# A helical minibinder against an actinomycete flavin reductase

The starting design was a 67-residue minibinder with two helices, set against a flavin reductase from Actinomycetes.

Target: MTTESLLPARPTVSDDAFRHAMARLPTGVAVVTAQGPGGPVGCTVNAVMSLSLRPPALLVSLAAASRTLEQILDSGSFAVSVLSWDARHLARQFATGTAAQRFDGVSWQPQHGVPVLTAASVAAVCDVSDTAHMFDHTLVAGTVTWTRADERTPTVLYGNGQYEVGR

Starting design: SSGEDGDDDDEEERQLLRRMASNLLGFAGMIEAEMEERGDHGNPNAQAAVRFLQDHAQENLREAEAV

Structure prediction before any mutation:
Amino acid sequence: MTTESLLPARPTVSDDAFRHAMARLPTGVAVVTAQGPGGPVGCTVNAVMSLSLRPPALLVSLAAASRTLEQILDSGSFAVSVLSWDARHLARQFATGTAAQRFDGVSWQPQHGVPVLTAASVAAVCDVSDTAHMFDHTLVAGTVTWTRADERTPTVLYGNGQYEVGR
Amino acid sequence: SSGEDGDDDDEEERQLLRRMASNLLGFAGMIEAEMEERGDHGNPNAQAAVRFLQDHAQENLREAEAV
């Protein structure tokens, strides 16, 4: 694995925007999405971390066999949508089922060509900067090119497997 | 005095960088525990992932000191 590489396709977000989003990013439940040739793909993740402030960067972990991971690597970009409490049912929906079943009844908008769920209380779009394979997962680092954070209460997963209100 | 708002922002940034480092080190520790649970202490990819996380955590700590 090489050291982190920043490829400037789009400007990164401001320090202030990133700091505000990270203050609202729980150690909780998010959906990682990408644009595939046949439409959006996505899967639930439980590990989204702030990697770097300058450049602003996030880290996600995806199963190595994931179609979402395949499309992230093919397209070079991904989005993270931290689920609001009212949308917590999407955690299971994006953990199971086919790609079509995962997006059934789900509202999303493209940002920089990447699907972002409208149910996200915190969202970010990233350009892939590095990867690291570990066991049956791949860590994906991405520089943040777009963020949104709102006042909706996020969903957090505790170590006992229970979803809770994140605030 | 001048830059008064900057001092409060500097402390907030220091605390953010320290929290980011703590979280990365925590995740590295979880990977190490997984290696132990699997009996796979020599897994080179997992060791590289741990080193990657530790290196970024240390950079965040160095940056916090420089704020």
């Amino acid at each position: 694995m090489t050291t982190e590489s920043l490829l400037p396709a789009r400007p990164t977000v401001s320090d202030d925007a990133f700091r505000h989003a990270m203050a609202r990013l729980p150690t909780g439940v998010a959906v990682v999405t990408a644009q595939g040739p046949g439409g959006p793909v996505g899967c639930t993740v439980n590990a989204v971390m702030s990697l770097s402030l300058r450049p602003p960067a996030l880290l996600v972990s995806l199963a190595a066999a994931s179609r979402t991971l395949e499309q992230i690597l093919d397209s070079g970009s991904f989005a993270v949508s931290v689920l609001s409490w009212d949308a917590r049912h999407l955690a299971r929906q994006f953990a199971t089922g086919t790609a079509a079943q995962r997006f059934d009844g789900v509202s999303w908008q493209p940002q920089h060509g990447v699907p972002v769920l409208t149910a996200a209380s915190v969202a970010a779009v990233c350009d892939v900067s590095d990867t690291a394979h570990m066991f049956d997962h791949t860590l994906v680092a991405g520089t943040v090119t777009w963020t949104r954070a709102d006042e909706r209460t996020p969903t957090v997963l505790y170590g006992n497997g229970q979803y809770e209100v994140g605030r | 005095s001048s830059g008064e708002d900057g001092d409060d922002d500097d402390e907030e940034e220091r605390q953010l960088l320290r929290r980011m480092a703590s979280n990365l080190l925590g995740f590295a520790g979880m990977i190490e525990a997984e290696m132990e649970e699997r009996g796979d202490h020599g897994n080179p990819n997992a060791q590289a992932a741990v080193r990657f996380l530790q290196d970024h955590a240390q950079e965040n700590l160095r940056e916090a000191e420089a704020v």

The binder laid Met20, Leu24, Phe27, Phe52 and His56 along the target's Met49 to Leu53 stretch. One end surrounded target Phe135, while at the other, binder Glu13 and Glu63 formed salt bridges with target arginines. All structures and binding effects here were computed from models, and none was measured.

## The second helix and the outer surface

The first variant, Phe52Val with His56Phe, was expected to reduce affinity sharply. Both original rings rested on target Leu51. Shrinking one and making the other nonpolar may have spoiled that fit, but the variant could not be placed reliably.

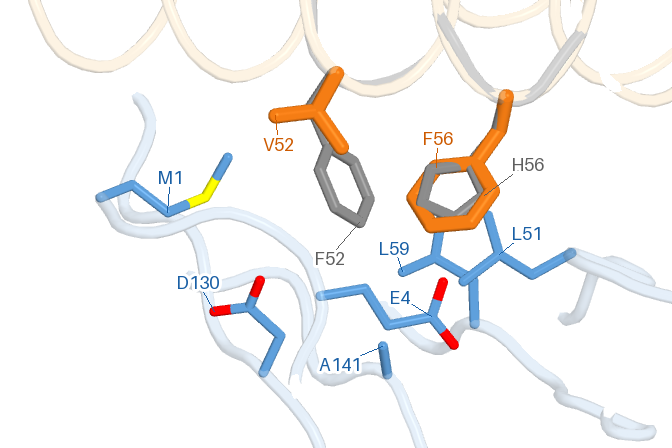
His56Phe and Phe52Val overlaid on the earlier pose near target Leu51, Leu59 and Asp130, with old side chains gray, new ones orange and target residues blue. Throughout, dashed lines are the polar contacts of just the one model drawn; the text counts only contacts that most of the models share.

Glu32Leu with Gln47Arg was expected to help, and this became the working design. Neither position touched the target consistently before or after, so the contacts did not explain the gain.

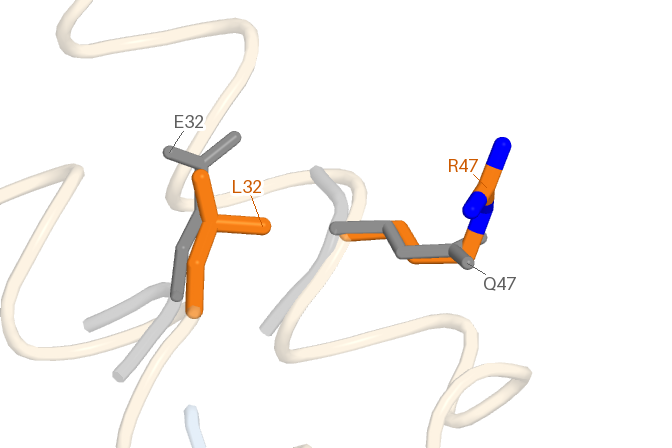
Glu32Leu and Gln47Arg, with no target residue near enough to draw.

Met35Ala with Glu59Lys was expected to enhance affinity, and both were kept. Ala35 still met target Phe135. Where Glu59 had no lasting partner, Lys59 hydrogen-bonded to target Ser52 and the backbone of Arg54, a job suited to its long, hydrogen-donating side chain. Binder Arg38 also gained a salt bridge to target Asp136. The lysine was a plausible contributor, though it was not tested alone.

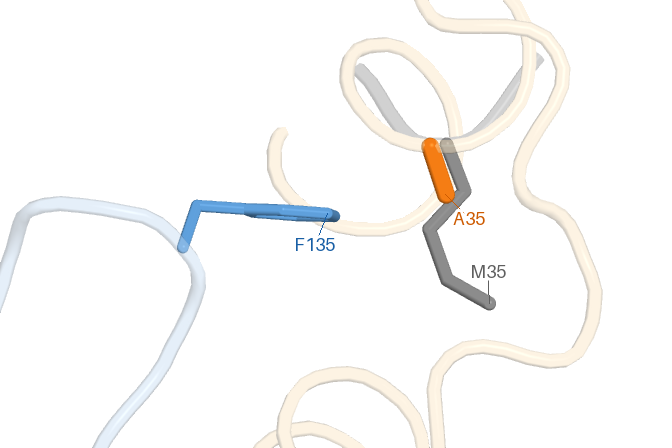
Met35Ala beside target Phe135.

## The central hydrophobic face and its rim

Met20Arg, Phe27Tyr, Arg38Glu and Ala46Ser together were expected to hurt badly. No dependable pose emerged, but all four added polarity or reversed a charge at existing contacts. Binder Met20 had covered target Ser50, Ser52 and Leu53, and Phe27 had met target Met49, Met134 and Leu139. Arg38 and Ala46 had flanked target Phe135, and Glu38 could have repelled the target's Asp136.

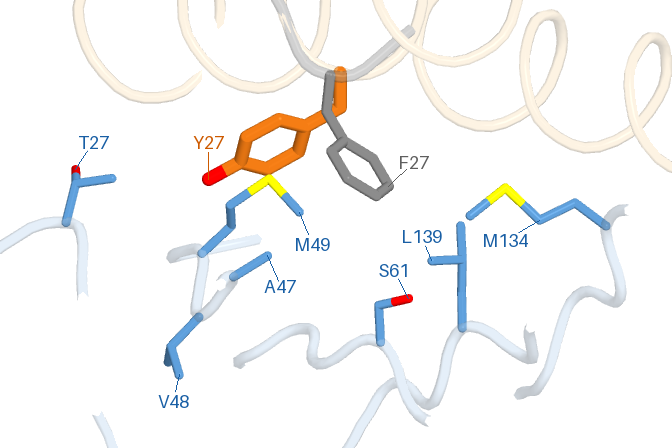
Phe27Tyr overlaid on the earlier pose near target Met49, Met134 and Leu139.

A large drop in affinity was expected from Met20Phe, Asn45Thr, Lys59Asp and Glu63Trp. The complex was too uncertain to read. The mutations replaced a flexible methionine with a rigid ring, altered the contact with target His133, and removed both the lysine donor and the acid paired with target Arg54.

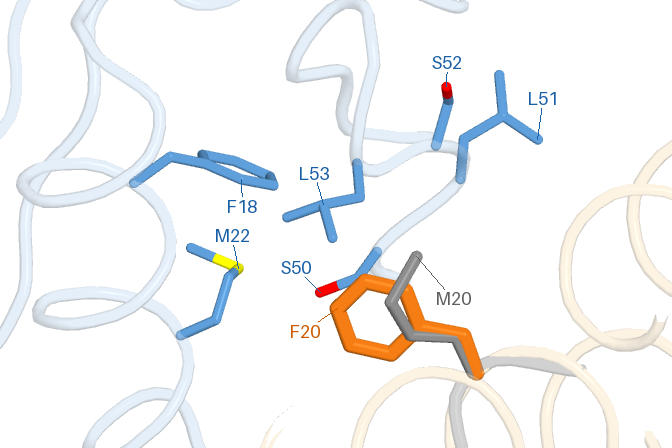
Met20Phe overlaid on the earlier pose near target Ser50, Ser52 and Leu53.

The variant with Ser2Phe, Phe27Leu, Ala35Met and Lys59Glu was expected to hurt. Leu27 held target Met49 and Leu139 but lost Met134, and Glu59 gave up the lysine's hydrogen bonds. Position 2 stayed clear, position 35 stayed on target Phe135, and binder Leu16 picked up target Arg19. Undoing the previous gain at positions 35 and 59 may have accounted for the decline.

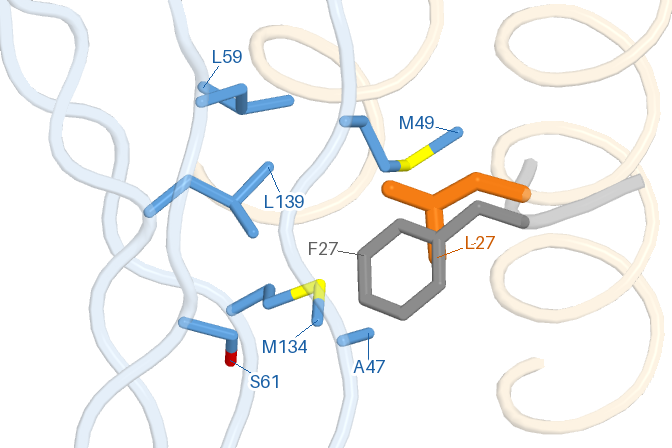
Phe27Leu near target Met49, Met134 and Leu139.

Asn23Glu with Gly29Ala was expected to leave affinity about unchanged and was not kept. That fitted their peripheral locations: position 23 only grazed target Met49 either way, and position 29 had no stable contact.

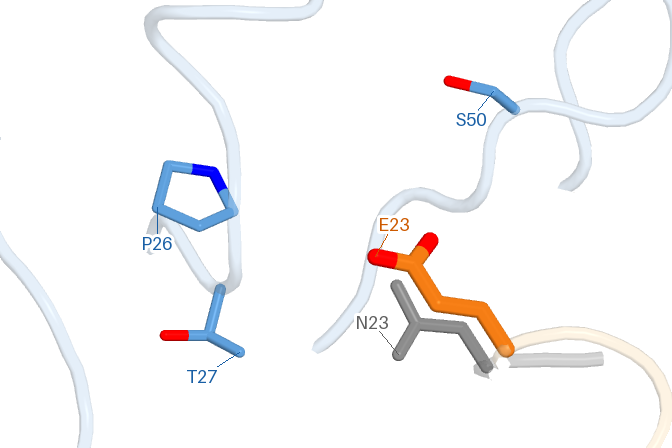
Asn23Glu near target Pro26, Thr27 and Ser50.

Asp40Glu with Leu53Tyr was expected to hurt severely. Binder Asp40 had only brushed target Phe135, whereas binder Leu53 sat against target Leu139. A larger, hydroxyl-bearing ring might have crowded that nonpolar contact, though no trustworthy pose showed this.

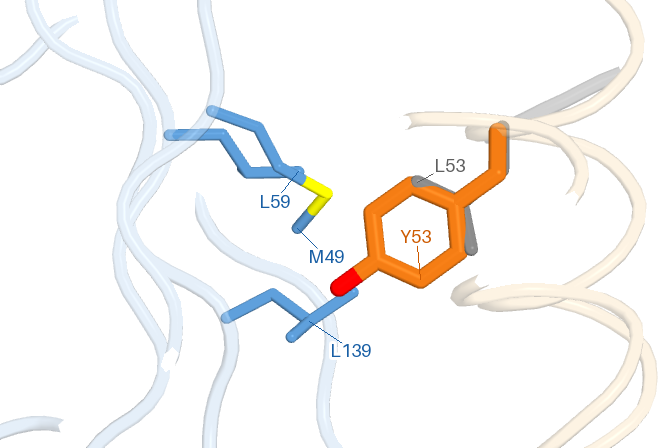
Leu53Tyr overlaid on the earlier pose near target Met49, Leu59 and Leu139.

For Leu24Glu with Phe52Met, affinity was expected to fall steeply. Leu24 had nestled against target Met49 and Leu51, with Phe52 also on that leucine. The placement became uncertain, plausibly because burying a carboxylate among nonpolar groups is costly.

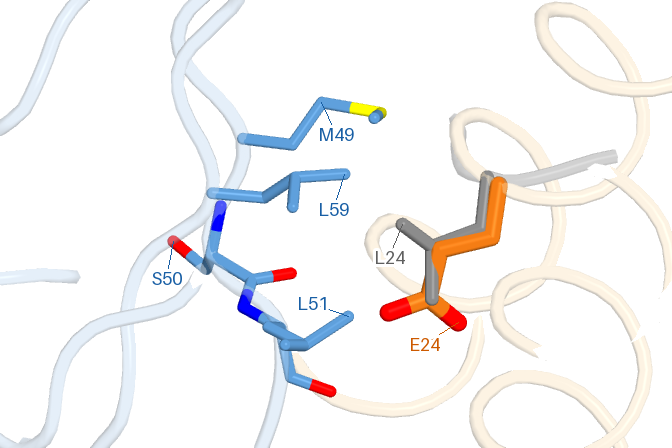
Leu24Glu near target Met49, Ser50 and Leu51.

Combining Phe27Tyr, Ala49Met, His56Gln and Lys59Glu was expected to reduce affinity greatly. Binder Ala49 had sat just within reach of target Ala132, Met134 and Leu139, perhaps leaving little room for methionine. The variant also added a hydroxyl at 27, removed a ring from target Leu51 and dropped the lysine donor. Without a credible pose, these effects could not be separated.

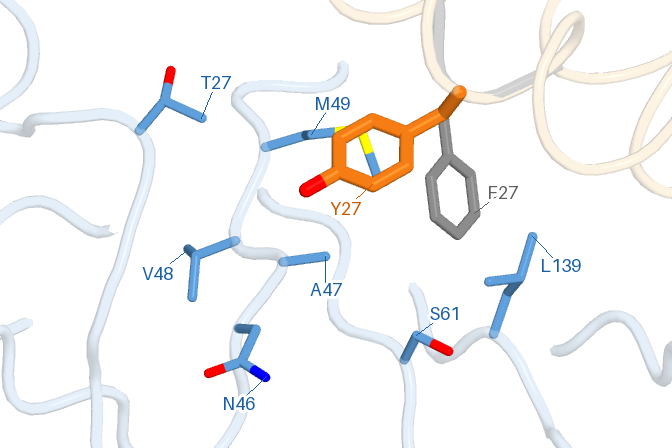
Phe27Tyr overlaid on the earlier pose near target Val48, Met49 and Leu139.

Glu13Gln with Leu24Phe was expected to hurt substantially. Glu13 had touched target Leu53 and formed a salt bridge with Arg54, which neutral glutamine cannot do. Phenylalanine may also have been too bulky for the site on target Met49 and Leu51, although the binding mode was unresolved.

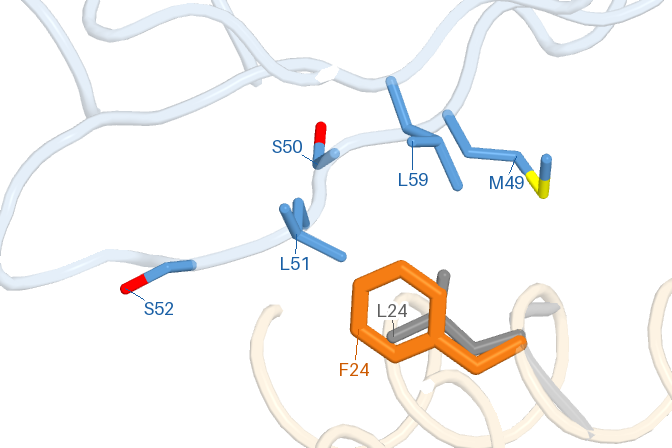
Leu24Phe overlaid on the earlier pose near target Met49 and Leu51.

Ala35Ser, Asn45Asp, Lys59Asp and Glu63Met were together expected to reduce affinity heavily. Asp45 stayed against target His133, but Ser35 hardly reached target Phe135. Asp59 lost the lysine's hydrogen bonds, and Met63 could not keep the salt bridge to target Arg54. Losing those neighboring polar links was a likely factor.

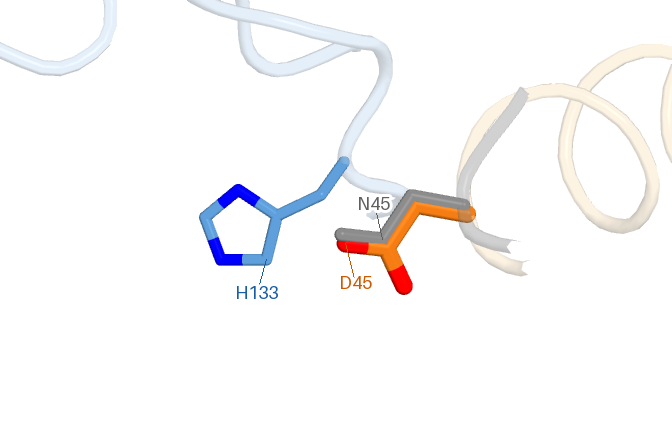
Asn45Asp beside target His133, with the old binder overlaid on the new pose.

Leu24Val with Asn45Gln was expected to hurt a great deal. Gln45 preserved the contact with target His133, while the shorter Val24 kept target Leu51 but no longer reached Met49. With the glutamate and phenylalanine variants, this suggested that position 24 needed leucine's size and nonpolar shape, though each came with a second mutation.

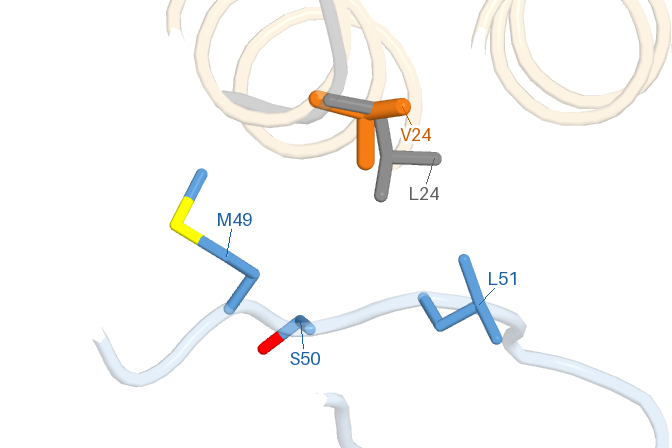
Leu24Val near target Met49 and Leu51, with the old binder overlaid on the new pose.

Asp9Lys, Asn23Glu, Phe27Leu and Met30Gln were together expected to enhance affinity, and all four entered the working design. The contacts gave little reason why. Positions 9 and 30 had no consistent partners, Glu23 skimmed target Pro26 and Met49, and Leu27 again kept target Met49 and Leu139 without Met134. Binder Ala35 even lost target Phe135, and Arg38 lost its salt bridge. Leucine was evidently tolerated at 27, suggesting that its companions had mattered in the earlier Phe27Leu variant.

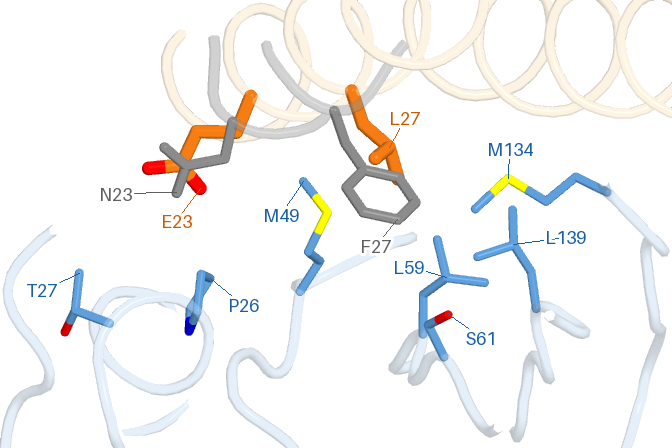
Phe27Leu and Asn23Glu near target Pro26, Met49 and Leu139.

## The edges of the interface

Asn43Ile with Asn60Asp was expected to reduce affinity markedly. Asn60 had hydrogen-bonded to the backbone of target Leu51, and aspartate, lacking the amide donor, only brushed the target's Leu51 and Ser52. Ile43 left target Phe135. Binder Ile31 and Ala35 gained that ring, and Glu34 no longer sat close to the like-charged target Asp136, but these shifts apparently did not compensate.

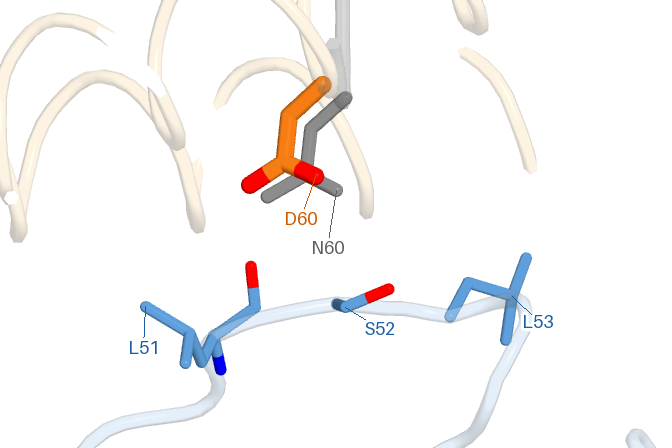
Asn60Asp near target Leu51, Ser52 and Leu53.

Glu23Tyr with Arg38Tyr was expected to hurt considerably. Glu23 had lain at the fringe of target Pro26 and Met49, and Arg38 against target Phe135. Stiff rings may have fitted worse than flexible charged chains, but no convincing pose was available to check.

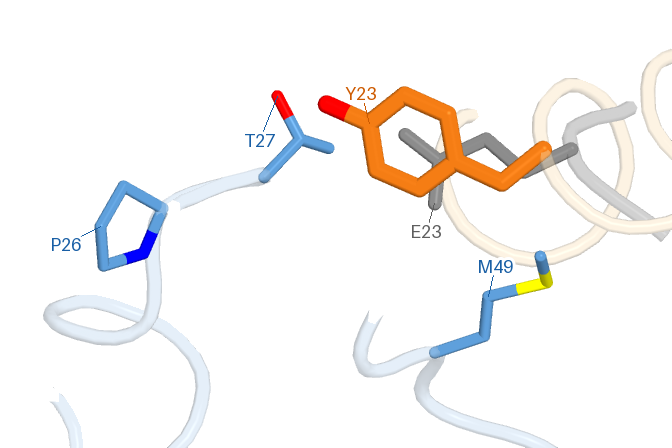
Glu23Tyr near target Pro26, Thr27 and Met49.

With Glu13Ala and Glu23Ala, a large reduction in affinity was expected. Ala13 lost the salt bridges to target Arg19 and Arg54 and the contact with the target's Leu53, while Ala23 still grazed target Met49. Binder Leu16 gained target Leu53, and Ala35 regained target Phe135. As with the Glu13Gln variant, the missing charge was a plausible cause.

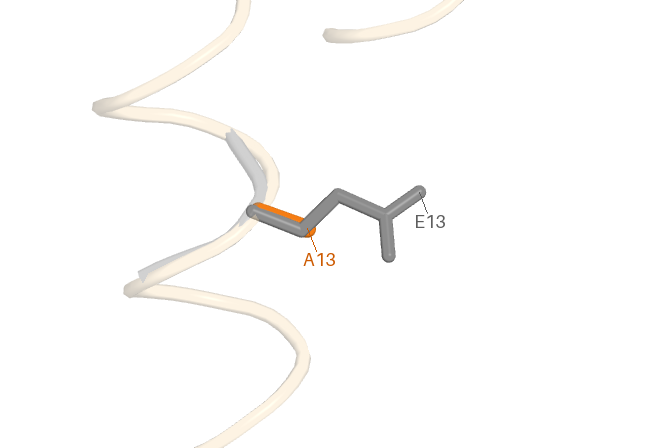
Glu13Ala, with the old binder overlaid on the new pose and no target residue near enough to draw.

## The resulting interface

The best design carried Asp9Lys, Asn23Glu, Phe27Leu, Met30Gln, Glu32Leu, Met35Ala, Gln47Arg and Glu59Lys. It was expected to bind far better than the start, and its interface was modelled with confidence.

Final design: SSGEDGDDKDEEERQLLRRMASELLGLAGQILAEAEERGDHGNPNARAAVRFLQDHAQKNLREAEAV

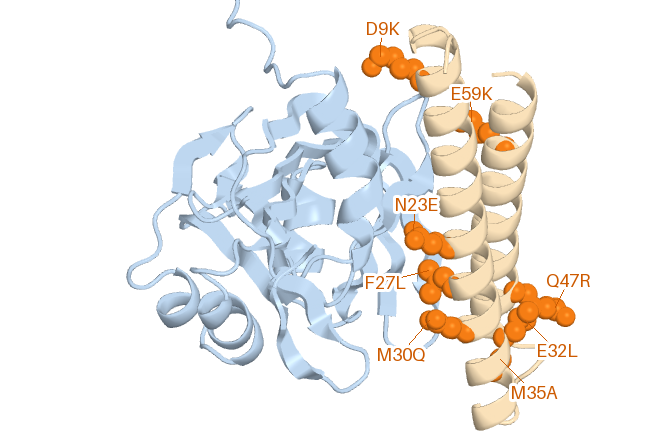
The final complex, with the target pale blue, the binder pale orange and side chains that differ from the start as orange spheres.

The predictions favored a closely fitted, mostly nonpolar center. Binder Met20 covered target Ser50, Ser52 and Leu53, while Leu24, Phe52 and His56 gathered around target Leu51. Binder Leu53, and leucine or phenylalanine at 27, suited target Leu139. Binder Arg38, Asn43 and a small Ala46 bordered target Phe135, with Asn45 on target His133.

At the polar end, they favored an acid at binder position 13 for target Arg19 and Arg54. They also favored hydrogen-bond donors: Lys59 for target Ser52 and the Arg54 backbone, and Asn60 for the target's Leu51 backbone.

Since every mutation came with others, these preferences remained inferences. On that basis, the predictions argued against charge or extra bulk at binder positions 20 and 24, shortening Leu24, tyrosine at 27 or 53, acids at 59 or 60, and neutralizing Glu13.